The target is an Rhs family protein from Aeropyrum, or possibly one domain of it.

Target sequence: MPGEWLVSDRLQSIKEELKGLEPFSGYVWPLVRAAEKALEEGDVEAAEWLALIAEIRASYARHRAETSRRGRRF

Starting nanobody (VHH), numbered sequentially along the chain: QVQLVESGGGLVQAGGSLRLSCAVSGRIDDDTLVGWFRQAPGKEREFVATIVWFEDVPLYADSVKGRFTISRDTAKNMVFLQMNSLKIEDTALYYCAVKSITASSSTGRPEYWKYWGQGTQVTVSS

In silico complex, binder last:
């Protein structure tokens, strides 16, 4: 499978996760859009790099969402 | 406003190592990229490496992968370029620069980088 397809699949997975992380996911979405633009331009390496950063930010958003839920349970 | 000052350039034999530093002053946000470019005499300025300030995620030009390592120290507001296995072709004026990660997808184009240092010379001899 070409590298473009692999990055596109990764971005789709990130987008699905981000929908479940609102309101904590807002600062991740610009990176997803930048990665998609890089793919449109044929710059697969840049797109992969941007997707990696988006995954890292998504992990921070997930943690914040989980911490917020635990705090509300006290 | 961001100001950049490079240091650490010098003369080094081929196969040797050198470490460049970039002191960054001003406020840096989550979307800041700091990068290194170089310009050899008679050539266009070319991308070397960049790092995302907050996430510590680097990107390298193919010509330097495996030989150069970019890093940053957020406490000291410094970015470094460790250059190993130096070649004569690495001789250039090395610049530190910044841009926003979301301003453009193209990191390799100097015109998208907003603030630049004055450069530090690296000369590799045989």
């Amino acid at each position: 499978m070409p590298g473009e397809w692999l990055v596109s699949d990764r971005l789709q997975s990130i987008k699905e996760e981000l929908k479940g992380l609102e309101p904590f996911s807002g600062y991740v979405w610009p990176l997803v859009r930048a990665a998609e633009k890089a793919l449109e331009e044929g710059d697969v390496e840049a797109a992969e790099w941007l997707a990696l950063i988006a995954e890292i930010r998504a992990s921070y958003a997930r943690h914040r969402a989980e911490t917020s839920r635990r705090g509300r349970r006290f | 406003q961001v100001q950049l000052v490079e240091s650490g350039g010098g003369l080094v034999q081929a196969g040797g190592s050198l470490r460049l530093s970039c002191a960054v002053s001003g406020r840096i946000d989550d979307d800041t990229l700091v990068g290194w470019f170089r310009q050899a005499p008679g050539k266009e300025r070319e991308f070397v490496a960049t790092i995302v300030w907050f996430e510590d995620v680097p990107l390298y030009a193919d010509s330097v992968k495996g030989r150069f390592t970019i890093s940053r120290d957020t406490a000291k507001n410094m970015v470094f370029l460790q250059m190993n296995s130096l070649k004569i072709e690495d001789t250039a004026l090395y610049y530190c620069a910044v841009k926003s990660i979301t301003a453009s997808s193209s990191t390799g184009r100097p015109e998208y980088w907003k603030y630049w240092g004055q450069g530090t010379q690296v000369t590799v001899s045989s």

All structures and binding outcomes here are computed predictions, not measurements.

The first round pairs D31G in the binder's CDR1 with L59A in CDR2, and predicted binding is reduced. In the starting design, D31 forms a salt bridge with target R57, while L59 packs against target E45 and W49. Glycine removes the charge and alanine most of the nonpolar surface. The variant has no reliable pose, and either loss could be responsible.

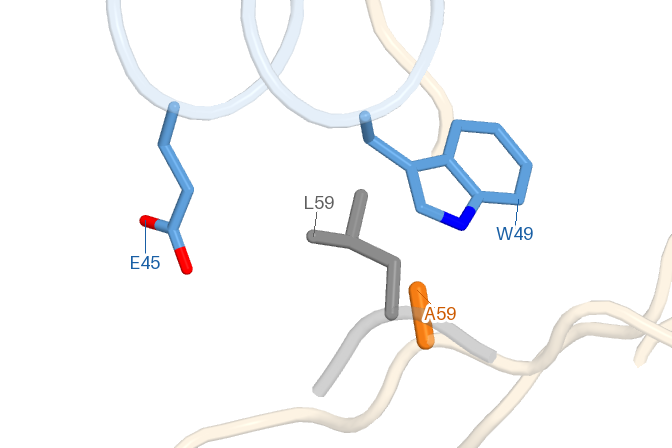
L59A beside target E45 and W49, with the old side chain in gray, the new one in orange and target residues in blue. Only one of the repeated predictions is pictured each time, with dashes for its possible hydrogen bonds; the text goes by what most predictions agree on, which may be fewer bonds.

Next come V57T and P58Q, both in CDR2. This variant is expected to be a weaker binder than the start. Binder V57 and P58 originally make backbone hydrogen bonds to target W49, and the valine also lies against target L52 and I53. Adding polarity and removing proline's rigidity may unsettle this stretch, though no dependable pose emerges to confirm it.

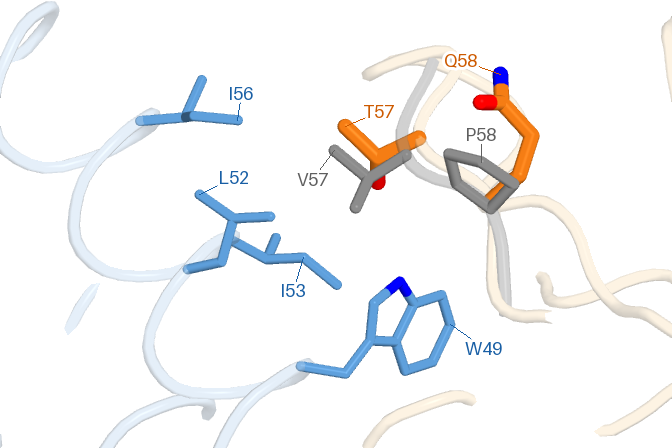
V57T and P58Q with target W49, L52, I53 and I56.

Round 3 combines E55R in CDR2 with T107S in CDR3, and predicted binding is sharply reduced. Binder E55 had packed on target I53, I56 and R57 and formed a salt bridge with that arginine, while T107 rested on target W49. The variant cannot be placed with confidence. Putting a positive charge beside R57 is a plausible cause, but the loss of threonine's methyl group may contribute.

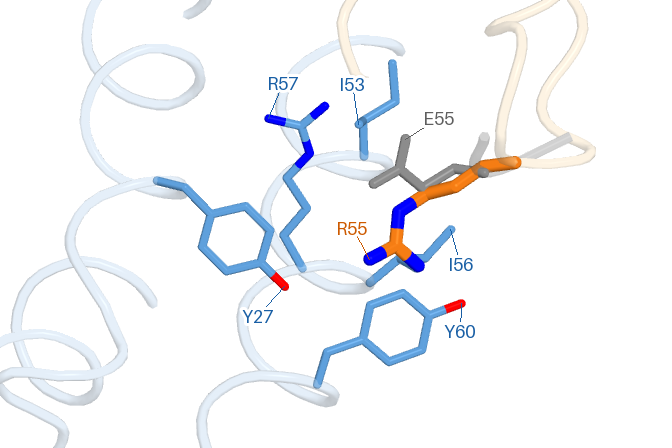
E55R, with the variant laid onto the earlier design's pose, near target I53, I56, R57 and Y60.

With P58T in CDR2 and T102V in CDR3, predicted binding is reduced. Valine packs on target P30 just as threonine did. The visible damage is in CDR2, where positions 57 and 58 both lose their backbone hydrogen bonds to target W49 and L59 leaves target E45. This suggests that the proline holds the backbone in a useful shape, although the swaps are not separated.

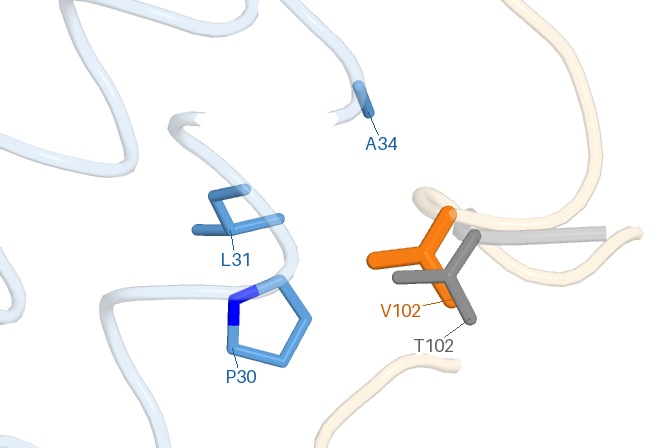
T102V with target P30, L31 and A34.

Round 5 tries F54L in CDR2 and S105D in CDR3. Predicted binding is essentially unchanged, and the starting design stays. Binder F54 had no consistent contact, and leucine only grazes target R57. Binder S105 had packed on target A38 and hydrogen-bonded to E41, whereas aspartate lies against target K37, close to the like charge of E41. Attraction and repulsion may roughly cancel.

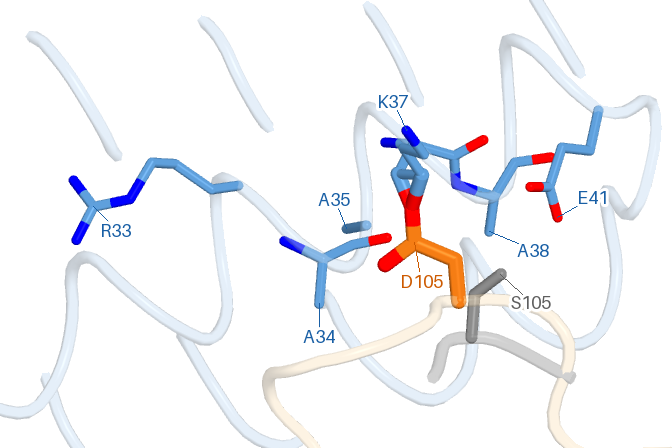
S105D among target residues including K37, A38 and E41.

The single swap E55D also leaves predicted binding about the same, and it is not kept. The shorter acid no longer packs on target I56, but it retains I53 and the salt bridge with R57. Charge appears to matter more here than reach.

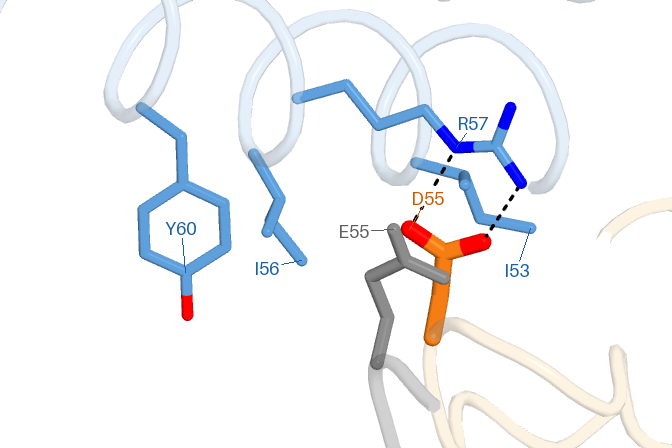
E55D with target I53, I56, R57 and Y60.

Round 7 introduces G108R in CDR3. The variant is expected to be a stronger binder and becomes the best design so far. Glycine made no lasting contact, while arginine packs on target D43 and forms salt bridges with both D43 and E45. A long, positive side chain suits this acidic patch, which probably explains the gain. Elsewhere, binder L59 picks up target A46 and A103 picks up target R33, while I101 leaves target L50 and S105 leaves target A38 and E41.

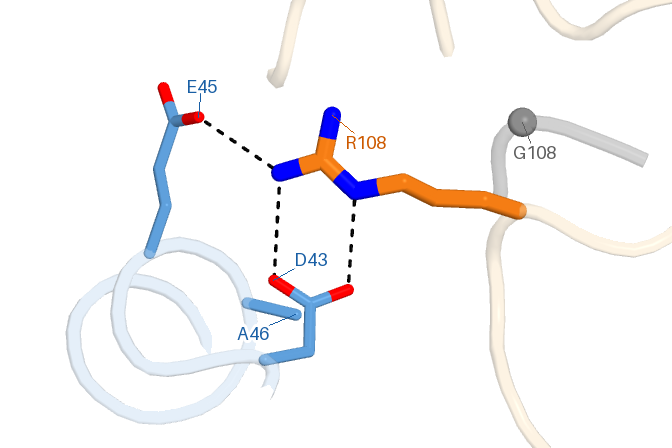
G108R with target D43, E45 and A46.

Adding V52Q in CDR2 and R108H in CDR3 to that design gives what is expected to be a much weaker binder. Valine had packed on target W49 and I53, but glutamine keeps only I53. Histidine, shorter than arginine and mostly neutral, loses the salt bridges to target D43 and E45. Binder I101 gains packing on target W49 and L50, apparently too little to offset the combined losses.

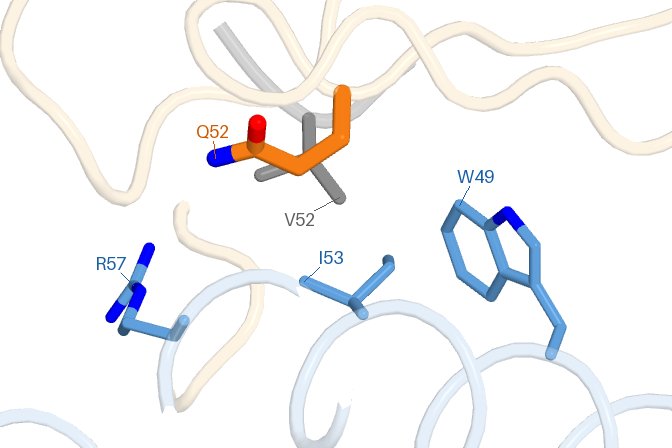
V52Q with target W49, I53 and R57.

In round 9, T50L in CDR2 and S105G in CDR3 together reduce predicted binding. Leucine packs on target W49 as threonine did, and position 105 remains at the fringe of the interface. Binder S106 gains a backbone hydrogen bond to target E41, but T107 loses target W49 and L59 loses target A46. The bulkier leucine may crowd its neighbors around the tryptophan, though neither swap is tested alone.

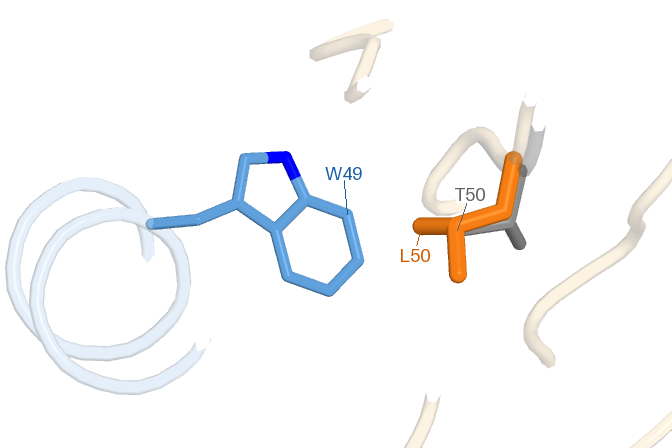
T50L beside target W49.

P58F follows on its own, and predicted binding is greatly reduced. The pose shifts, phenylalanine scarcely reaches target W49, and the backbone hydrogen bonds from binder positions 57 and 58 disappear. Binder D31 also loses its salt bridge with target R57, and E55 slips off target I53. Together with the glutamine and threonine variants, this suggests that proline's control of the backbone matters more than extra side-chain surface.

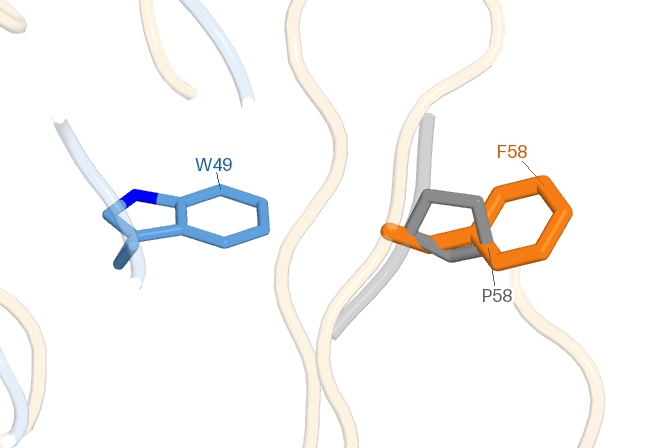
P58F near target W49, with the old binder laid onto the new pose.

Round 11 makes the CDR3 swap S106G. Predicted binding is improved, so the glycine joins R108 in the best design so far. Serine only brushed target E41, whereas glycine makes a backbone hydrogen bond to it. Binder S105 regains its own hydrogen bond to E41, T107 settles on target A46, and R108 moves its packing from target D43 to E45 while keeping both salt bridges. Glycine's flexibility may let the loop fit more closely against the helix.

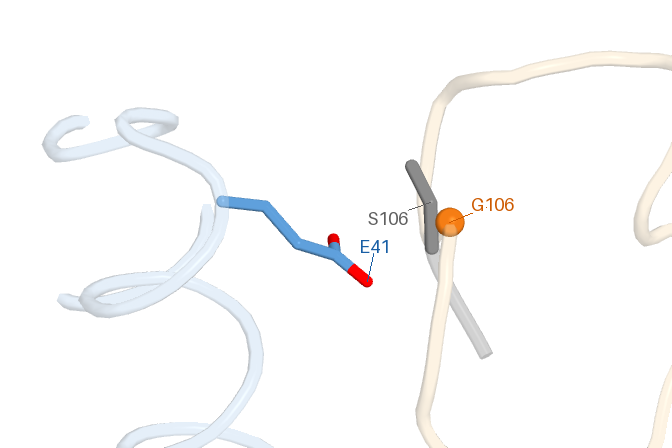
S106G beside target E41.

The CDR2 pair E55S and L59Y is expected to make a far weaker binder. Serine gives up the salt bridge with target R57 and the packing on I53, leaving only a faint contact with I56. Tyrosine covers target E45, A46 and W49 as leucine did, although binder G106 loses its hydrogen bond to target E41. The missing acid is the clearest suspect, but the larger ring could share the blame.

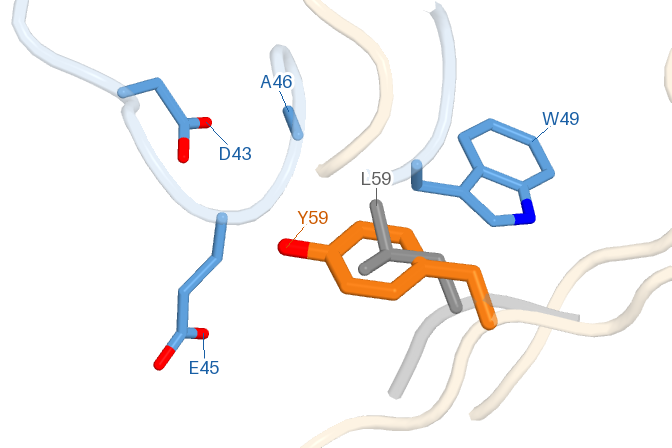
L59Y with target D43, E45, A46 and W49.

Round 13 combines D56G in CDR2 with S105G in CDR3. Predicted binding is improved, and both swaps are carried forward. Position 56 has no stable target contact before or after, and position 105 trades a hydrogen bond to target E41 for glancing contact with K37 and E41. The contacts do not explain the gain. S105G also appeared in the weaker variant of round 9, so its effect may depend on the accompanying changes.

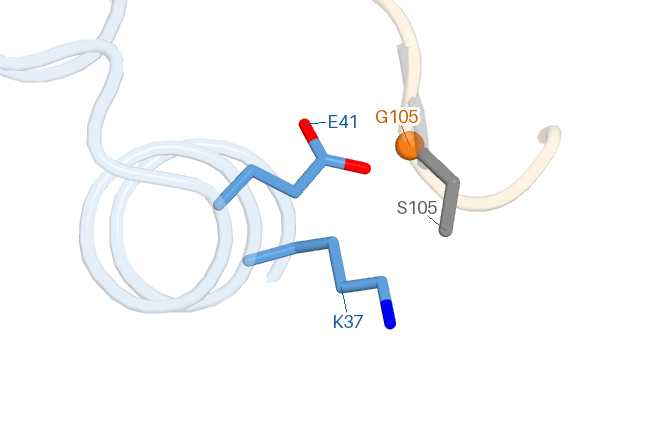
S105G with target K37 and E41.

When G105P is then tried, the variant is expected to be a weaker binder. Proline packs on target E41, which glycine only skimmed, but binder T107 loses target A46. The rigid ring may restrict how this part of CDR3 lies, outweighing its own added contact.

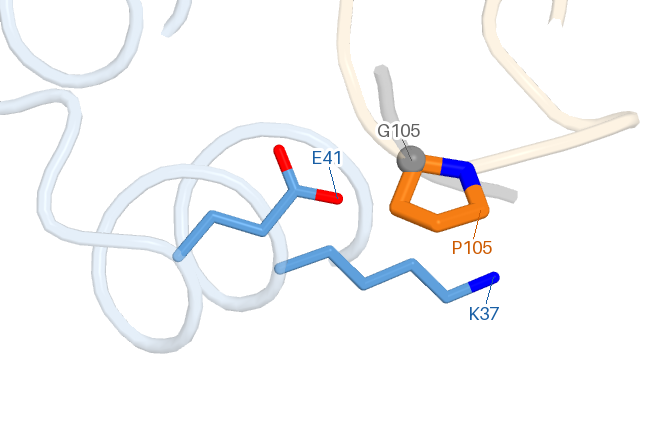
G105P with target K37 and E41.

Round 15 makes two CDR3 swaps, G105N and R108M, and predicted binding is heavily reduced. Asparagine gains packing on target K37, but methionine forfeits both of arginine's salt bridges and hardly meets target D43. Binder L59 and T107 come off target A46, and T107 also leaves target W49. Methionine offers length without charge, so the result fits a need for a positive group here, though asparagine may play a part.

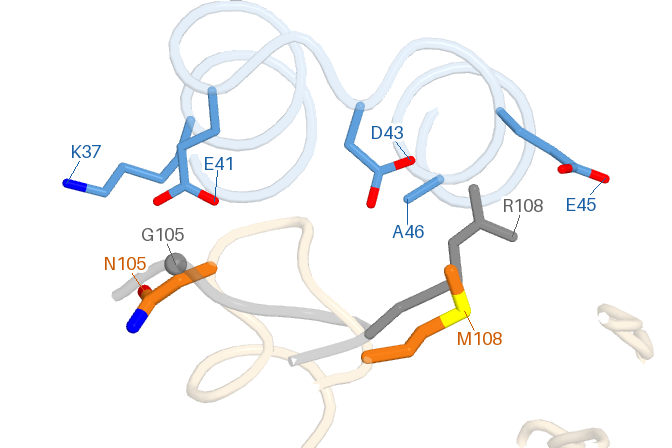
R108M and G105N with target K37, E41, D43, E45 and A46.

F54L returns, this time with T102D in CDR3. The variant is expected to be a stronger binder and becomes the best design so far. Phenylalanine had lightly touched target Y27 and R57, and leucine brushes only R57. Aspartate replaces threonine's packing on target P30 with slight contact at P30 and A34. Meanwhile, binder D31 gains packing on P30, and T107 loses target W49. These small shifts do not clearly account for the improvement or assign it to either swap.

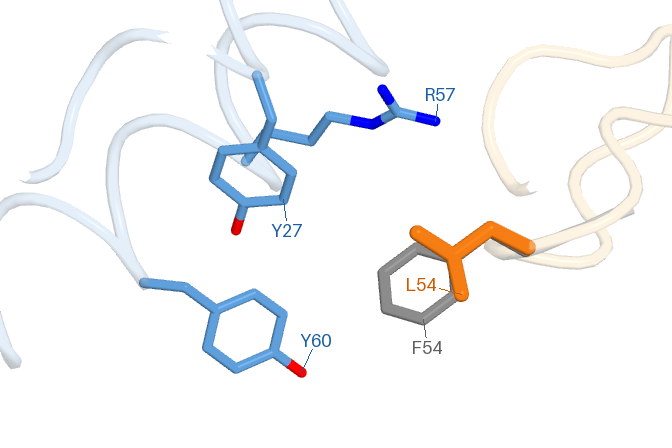
F54L with target Y27, R57 and Y60.

In round 17, E55K reduces predicted binding. Lysine abandons target I53 and the salt bridge with R57, instead packing on target Y60 and hydrogen-bonding to it. Binder D31 also loses target P30. The new contacts apparently cannot replace the charge pair, which agrees with the arginine, serine and aspartate variants at this position.

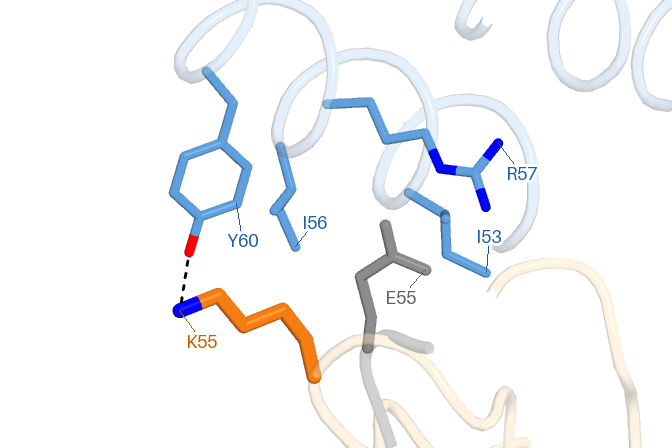
E55K with target I53, I56, R57 and Y60.

With L33I in CDR1 and A103S in CDR3, predicted binding is about unchanged, and neither swap is kept. Isoleucine packs on target W49 as leucine did, and serine, like alanine, sits at the edge of target R33 and K37. Binder T107 regains W49 while V52 loses it, consistent with an even exchange.

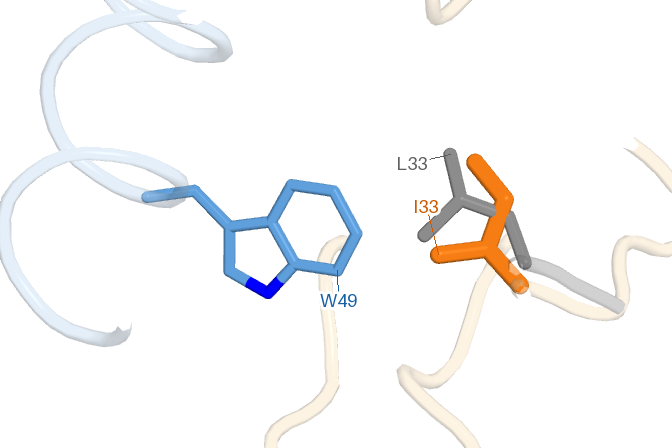
L33I beside target W49.

The best design overall comes from round 16 and carries F54L, D56G, T102D, S105G, S106G and G108R. It has a confidently modelled interface and is expected to be a much stronger binder than the start.

Final sequence: QVQLVESGGGLVQAGGSLRLSCAVSGRIDDDTLVGWFRQAPGKEREFVATIVWLEGVPLYADSVKGRFTISRDTAKNMVFLQMNSLKIEDTALYYCAVKSIDASGGTRRPEYWKYWGQGTQVTVSS

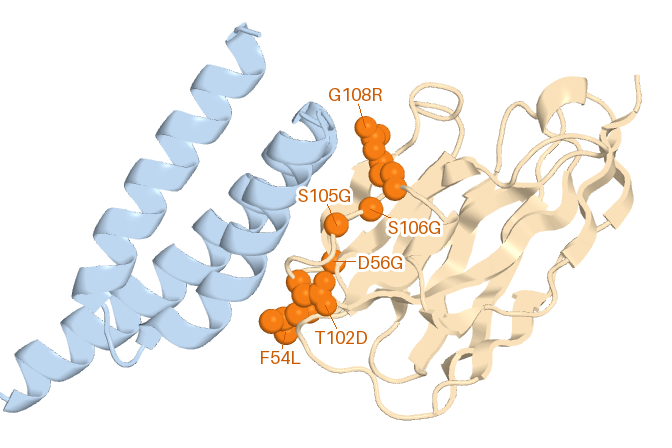
The whole final complex, with the target in pale blue, the binder in pale orange and side chains that differ from the start as orange spheres.

Against this target, the predictions favor a compact, largely nonpolar surface around its W49 and I53, supplied by binder L33, T50, V52, V57 and L59. Binder P58 is worth preserving, probably because it positions the backbone hydrogen bonds to W49. Nearby, binder L59 and T107 cover target A46, and I101 covers target L31.

The predictions also favor complementary charges on either side of that core. Target R57 pairs with binder D31 and an acid at position 55, either glutamate or aspartate. Target D43 and E45 are best served by arginine at binder position 108, with framework K65 also pairing with E45. Glycine at binder position 106 is favored for its backbone hydrogen bond to target E41, while the case for the swaps at 54, 56, 102 and 105 rests only on pairs.

The changes to avoid, as modelled, are replacing binder P58, removing or reversing the charge at 55, losing the arginine at 108 and placing proline at 105. Variants with a bulkier residue at 50 or a more polar one at 52 or 57 also fare worse in the predictions, though always alongside another swap.